# Designing a minibinder for a Barnesiella DUF4252 protein

The target is a DUF4252 domain-containing protein from Barnesiella, possibly just one domain of it.

Target sequence: MKTKILLAALVLLGSTSTLLAGNCIDKLSRSITRLPNVEKVTLTPLVLNLIKPFSPEMKGINSMNILNAEELAATDYNQLKKLLNQCNDNGYETLVSTNEEDEMARILMKIEKEKIREIVIISLEKDEVSFIRIKGAIDPEQLNAIIENNK

Starting binder: MKKEVKKYSKEIEEALKKGDIKEAQKILLEAKKVLSKKAKNPQDQILYLVFFLKYFAKIILSQ

This is the structural model for those sequences.
């Protein structure tokens, strides 16, 4: 009884949180996916599991979704800029935020239970947008190792 | 920085079009060495990171 009530409450809260917490990032992702000439690159859990024995730096990563669109129309750029500027999702911590004349970039992290659950990387220029969403259960110490290996 | 990223991107795309996966990997590793040292500010670091992750993923899927 009590365990089932707790699980039902978590599902209801989870559903509500999904609608509220993921709205900004999900909305941005959907807007980019609908662009003409969008390139989509997805590393599924199956693919990642096949390469992890050869790439230990991928430990804890369960999926990677990459969206890239070039030759943006001015209206699409302005819409994406507006969406990015309005994105204040409390479920994500901003690690890096840059705003220059015609370039915007963000690195966001979602941390739950002392694990990095998501890393979102966004780069917006007048003629190009890139969106990368990495999901998993990544130890913060592993992130430091990944940074050092990319030097 | 953007010009260098575009140069390496073009070279990797050409290698991938030829199906030369080993050449694409070689170019990506060279780009990592050069660009990571040049990326001094956060904007350049993000440009490098986006470039690296994009082509890392494309090379994996090409194998």
């Amino acid at each position: 009884m009590k365990t089932k009530i707790l699980l039902a409450a978590l599902v209801l809260l989870g559903s509500t949180s999904t609608l509220l917490a993921g709205n900004c990032i999900d909305k941005l992702s959907r807007s980019i996916t609908r662009l003409p000439n969008v390139e989509k690159v997805t590393l599924t859990p199956l693919v990642l599991n096949l390469i992890k024995p050869f790439s230990p730096e991928m430990k804890g990563i369960n999926s990677m979704n990459i969206l890239n669109a070039e030759e943006l129309a001015a209206t699409d750029y302005n819409q994406l800029k507006k969406l990015l500027n309005q994105c204040n999702d409390n479920g994500y911590e901003t690690l890096v935020s840059t705003n220059e004349e015609d370039e915007m970039a963000r690195i966001l992290m979602k941390i739950e239970k002392e694990k990095i659950r998501e890393i979102v990387i966004i780069s917006l220029e007048k003629d190009e947008v890139s969106f990368i969403r990495i999901k998993g259960a990544i130890d913060p110490e592993q992130l430091n190792a990944i940074i050092e290996n990319n030097k | 920085m953007k010009k260098e990223v575009k140069k390496y991107s073009k070279e990797i795309e050409e290698a991938l079009k030829k199906g030369d996966i080993k050449e694409a990997q070689k170019i990506l590793l060279e780009a990592k060495k050069v660009l990571s040292k040049k990326a001094k500010n956060p904007q350049d670091q993000i440009l490098y990171l986006v470039f690296f992750l994009k082509y890392f993923a494309k090379i994996i899927l090409s194998q």

All structures and binding outcomes here are computed, not measured.

## Helix 3 and its neighbors

Q: What follows from mutating K to Y at position 2 and F to I at position 56?

A: Predicted affinity is far lower, and the variant has no reliable bound pose. K2, in helix 1, formed a salt bridge with target E125, which tyrosine cannot replace. F56, in helix 3, rested against target M58. Either mutation could be responsible.

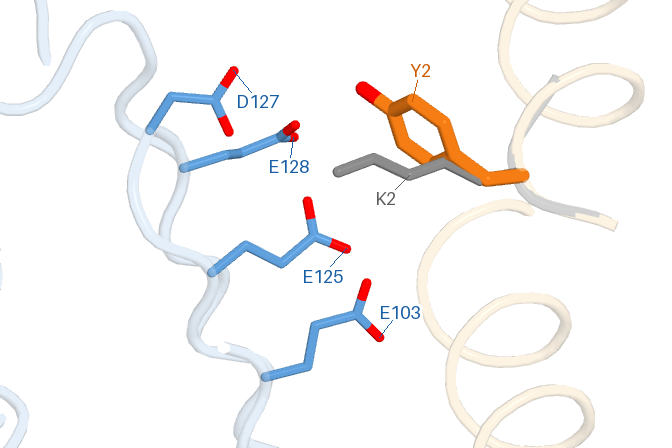
K to Y at position 2, overlaid on the earlier pose near target E125 and E128, with the old side chain gray, the new orange and target residues blue. Only one of the repeated predictions is pictured each time, with dashes for its possible hydrogen bonds; the text follows the consensus of the predictions, so the two can differ.

Q: How about I to L at position 46 with K to A at position 54?

A: The modelled interface deteriorates sharply, leaving the placement uncertain. In the starting design, I46 sits on the target's hydrophobic strand residues V96, A105 and I107. K54 makes a salt bridge to target E39 and a hydrogen bond to N68, both impossible for alanine.

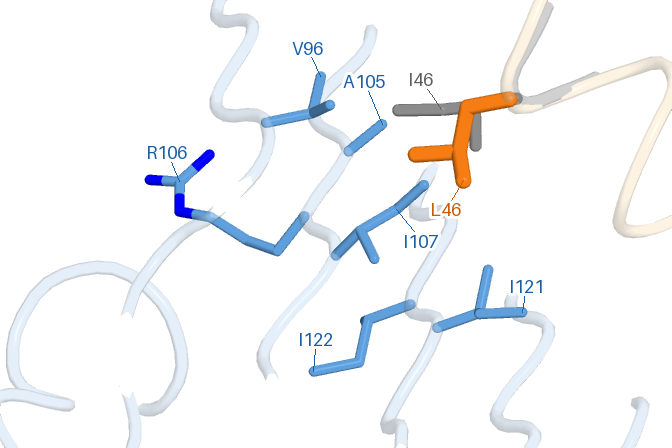
I to L at position 46, overlaid on the earlier pose near target V96, A105 and I107.

Q: What do L to A at position 47 and L to F at position 61 do?

A: Together they are predicted to weaken binding greatly, and no dependable pose emerges. L47 only grazed target S123 and E125, while L61 leaned on target L43. A ring may be too bulky there, or alanine may remove useful packing.

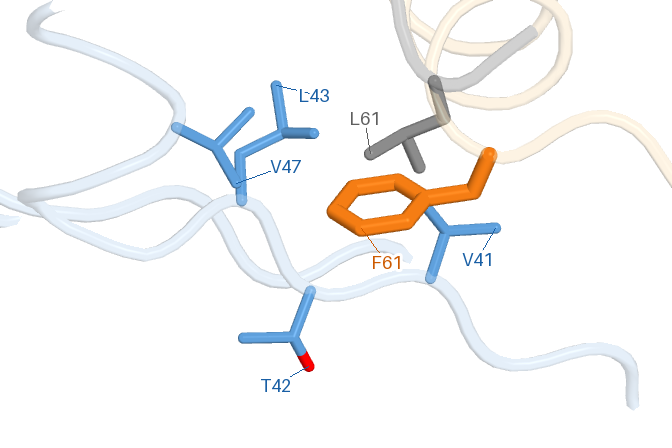
L to F at position 61, beside target L43 and V47.

Q: And S to L at position 36 with A to M at position 57?

A: The pair is computed to be highly unfavorable, with no trustworthy pose. S36, in helix 2, hydrogen-bonded to the backbone of target N150, which leucine's side chain cannot do. A57 lay against target L43, where methionine may lack room.

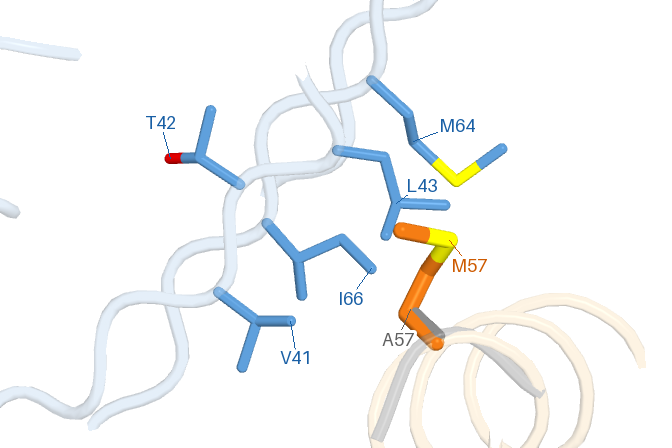
A to M at position 57, overlaid on the earlier pose near target L43, M64 and I66.

## Facing the target's strands

Q: What happens with K to L at position 54 alone?

A: It is predicted to be very harmful, and the binder has no settled placement. Leucine offers neither a charge for target E39 nor a hydrogen bond for N68, suggesting that these polar links anchor helix 3.

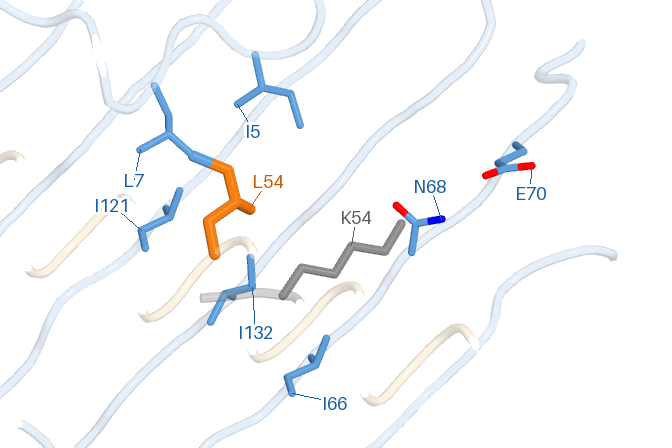
K to L at position 54, near target I66 and N68.

Q: What about Q to I at position 43 plus I to K at position 46?

A: Predicted affinity drops steeply, without a reliable pose. Q43 touched target E100 and hydrogen-bonded to E103. The variant puts a nonpolar side chain by those acids and a charged one by the hydrophobic patch, plausibly a double mismatch.

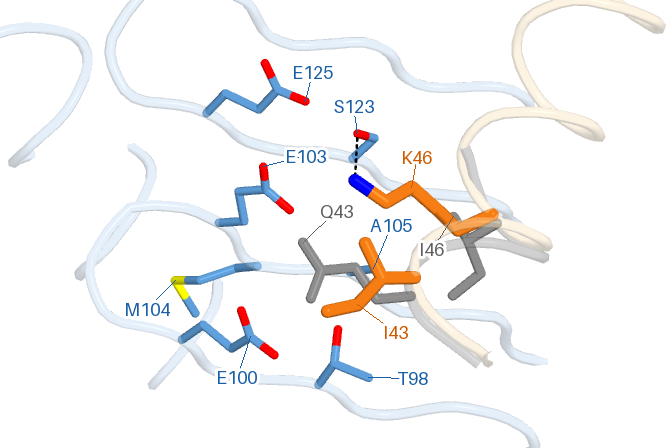
Q to I at position 43 and I to K at position 46, near target E100, E103 and A105.

Q: How does the binder take I to L at position 46, Y to N at position 48 and F to N at position 52?

A: The modelled interface deteriorates markedly. L46 keeps target A105 and I107 but loses V96. Y48 only brushed target N150, F52 had no stable target contact, and neither asparagine makes one. These small changes explain little; perhaps the aromatic rings support the binder's own fold.

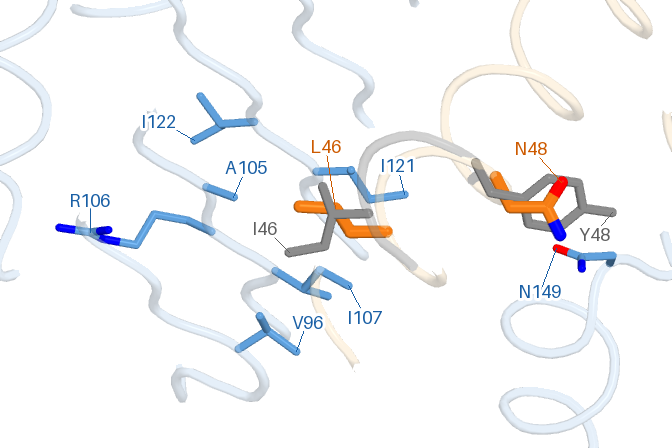
I to L at position 46 and Y to N at position 48, with target A105, I107 and N149.

Q: What does I to K at position 46 do by itself?

A: It is computed to be strongly unfavorable, again without a dependable pose. Burying a charge against target V96, A105 and I107 is probably costly. The starting design remains the running best.

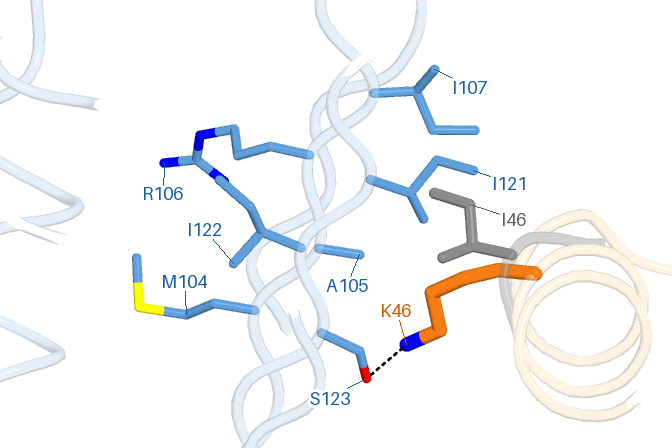
I to K at position 46, near target A105, I107 and I121.

## The polar rim

Q: What comes of S to T at position 36, P to K at position 42 and Q to R at position 43?

A: Predicted affinity is higher, and this variant becomes the running best. R43 replaces glutamine's hydrogen bond with salt bridges to target E100, E103 and E125. K42 lies against target V96, which proline only skimmed, while T36 gives up the contacts with target N150 and K151. Charge pairing is an appealing explanation, but no mutation is tested alone.

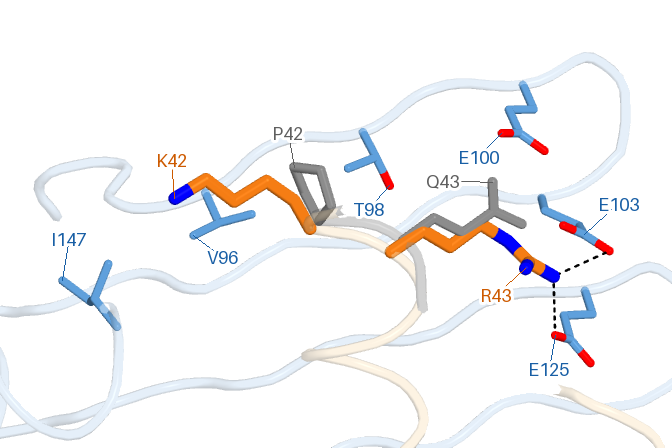
P to K at position 42 and Q to R at position 43, with target V96, E100, E103 and E125.

Q: What is the effect of F to H at position 56?

A: The mutation is predicted to strengthen binding and joins the running best. Phenylalanine lay against target I51 and M58; histidine instead hydrogen-bonds to target E57, suggesting that a polar ring suits this spot. Elsewhere, binder K32 gains contact with target N150, and binder L53 loses target M64.

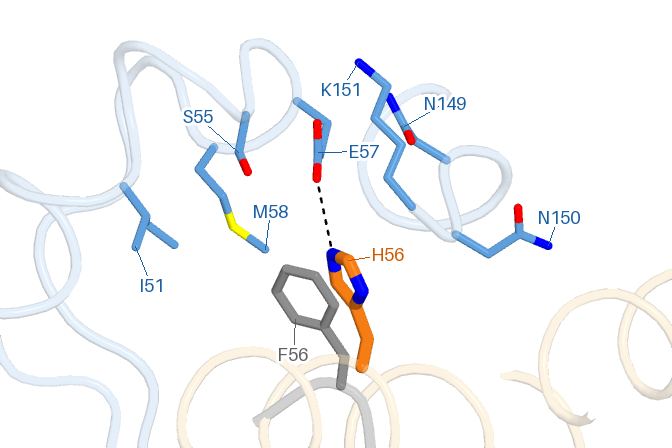
F to H at position 56, near target I51, E57 and M58.

## Around target E39

Q: What if K to M at position 54 accompanies H to F at position 56?

A: This is predicted to be very harmful, and the pose becomes uncertain. Methionine might mimic lysine's packing on target I66, but not its links to E39 and N68. Restoring phenylalanine also removes the hydrogen bond to target E57.

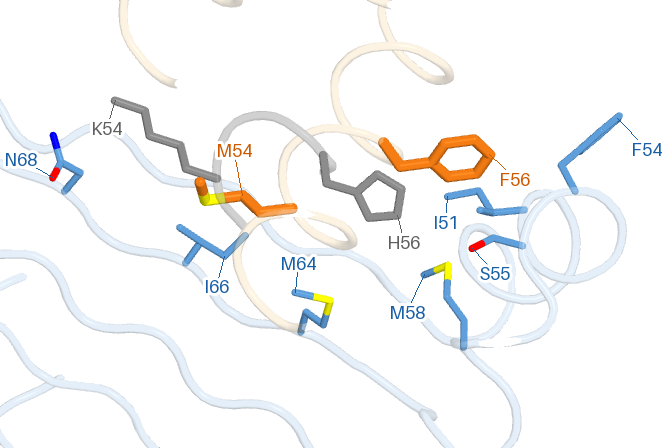
K to M at position 54 and H to F at position 56, near target M58, I66 and N68.

Q: How do K to R at position 6, K to H at position 54 and K to V at position 58 fare?

A: Predicted affinity is much lower, with no credible placement. Arginine preserves the charge with which K6 paired with target E70 and E128. However, K54 and K58 both bridged to target E39, and neither valine nor a mostly neutral histidine is likely to substitute.

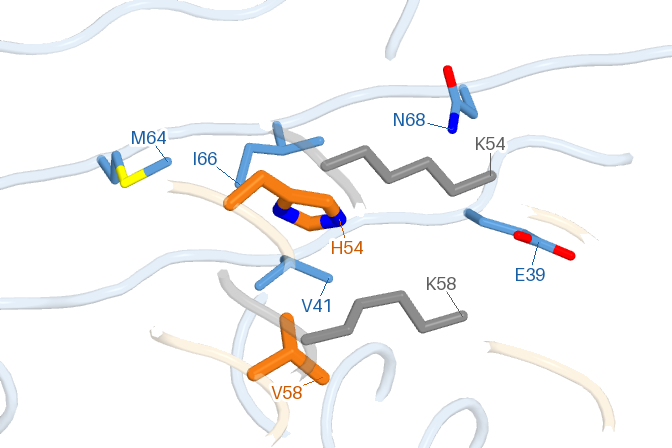
K to H at position 54 and K to V at position 58, near target E39, V41 and N68.

## The ends of helix 3

Q: What results from K to I at position 42 and L to F at position 61?

A: The combination is computed to be strongly unfavorable and yields no reliable pose. K42 contacted target V96, and L61 contacted target L43 and V47. Both variants carrying F61 fare poorly, hinting at crowding, though neither isolates it.

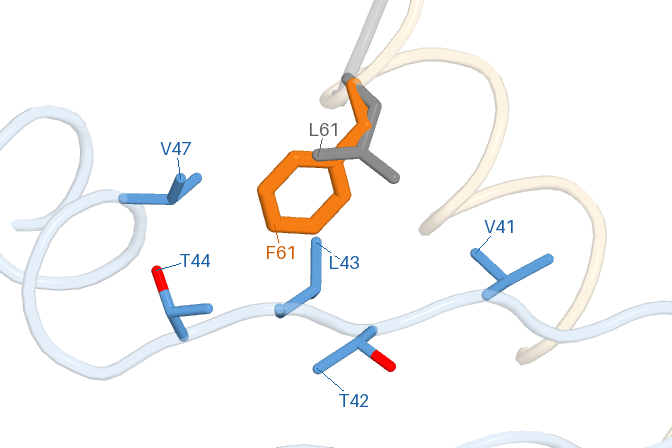
L to F at position 61, overlaid on the earlier pose near target L43 and V47.

Q: And I to V at position 46 with L to N at position 61?

A: The modelled interface improves, so both mutations enter the running best. V46 lets go of target V96 but retains A105 and I107, staying hydrophobic and branched. N61 trades packing on target L43 and V47 for a hydrogen bond to the backbone of T42. Their separate contributions are unknown.

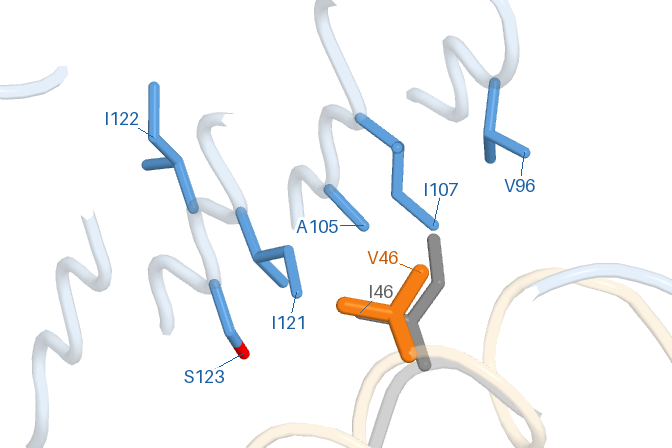
I to V at position 46, near target V96, A105 and I107.

Q: What about V to W at position 46 and K to E at position 54?

A: They are predicted to weaken binding severely, leaving no trustworthy pose. Tryptophan may overfill valine's place on target A105 and I107, and glutamate would likely repel target E39, lysine's former partner.

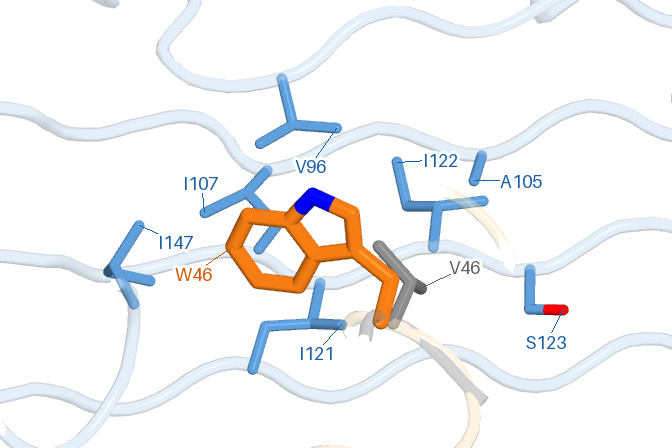
V to W at position 46, overlaid on the earlier pose near target A105, I107 and I121.

Q: What happens with K to L at position 2, K to R at position 6 and V to R at position 46?

A: Predicted affinity falls a long way, and the binder shifts. L2 loses lysine's salt bridges to target E125 and E128. Position 6, previously just brushing target E128, now pairs with E100. R46 leaves target A105 and I107 for L95 and M109, while binder V50 loses target S130 and I132. As with lysine, the hydrophobic patch may reject a charge.

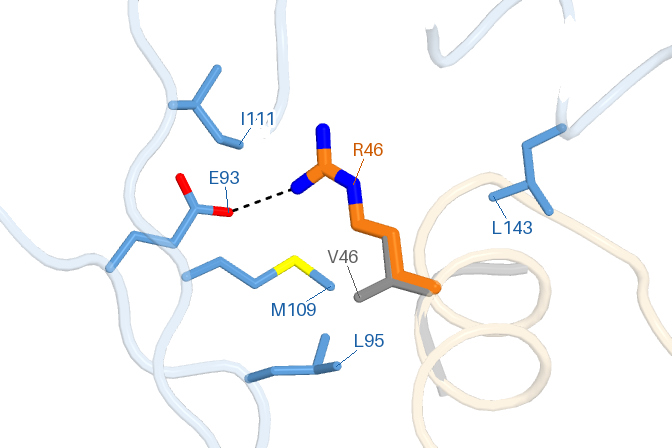
V to R at position 46, with the old binder overlaid on the new pose near target L95 and M109.

## The whole interface

The best design overall carries S to T at position 36, P to K at 42, Q to R at 43, I to V at 46, F to H at 56 and L to N at 61. Its interface is modelled with confidence, and its predicted affinity is far higher than the starting design's.

Final binder: MKKEVKKYSKEIEEALKKGDIKEAQKILLEAKKVLTKKAKNKRDQVLYLVFFLKYHAKIINSQ

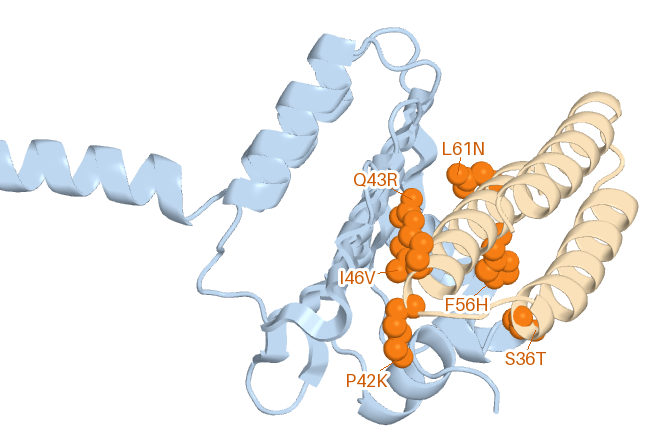
The final complex, with the target pale blue, the binder pale orange and side chains that differ from the start as orange spheres.

## What this target wants

The predictions favor a hydrophobic stripe along binder helix 3. A compact, branched residue at 46 covers target A105 and I107. Binder L49, V50 and L53 meet target I121, I132 and M64, while binder A57 and I60 rest on target L43.

Around that stripe, they favor positive charges: K54 and K58 for target E39, R43 for target E103 and E125, and K2 for target E125 and E128. Hydrogen bonds complete the rim, from H56 to target E57 and from N61 to the backbone of target T42.

The clearest things to avoid are replacing K54 and putting a charge at 46, each supported by a single mutation. Bulky residues at 46, 57 or 61 and loss of the aromatics at 48 and 52 also look unfavorable, though they appear only alongside other mutations.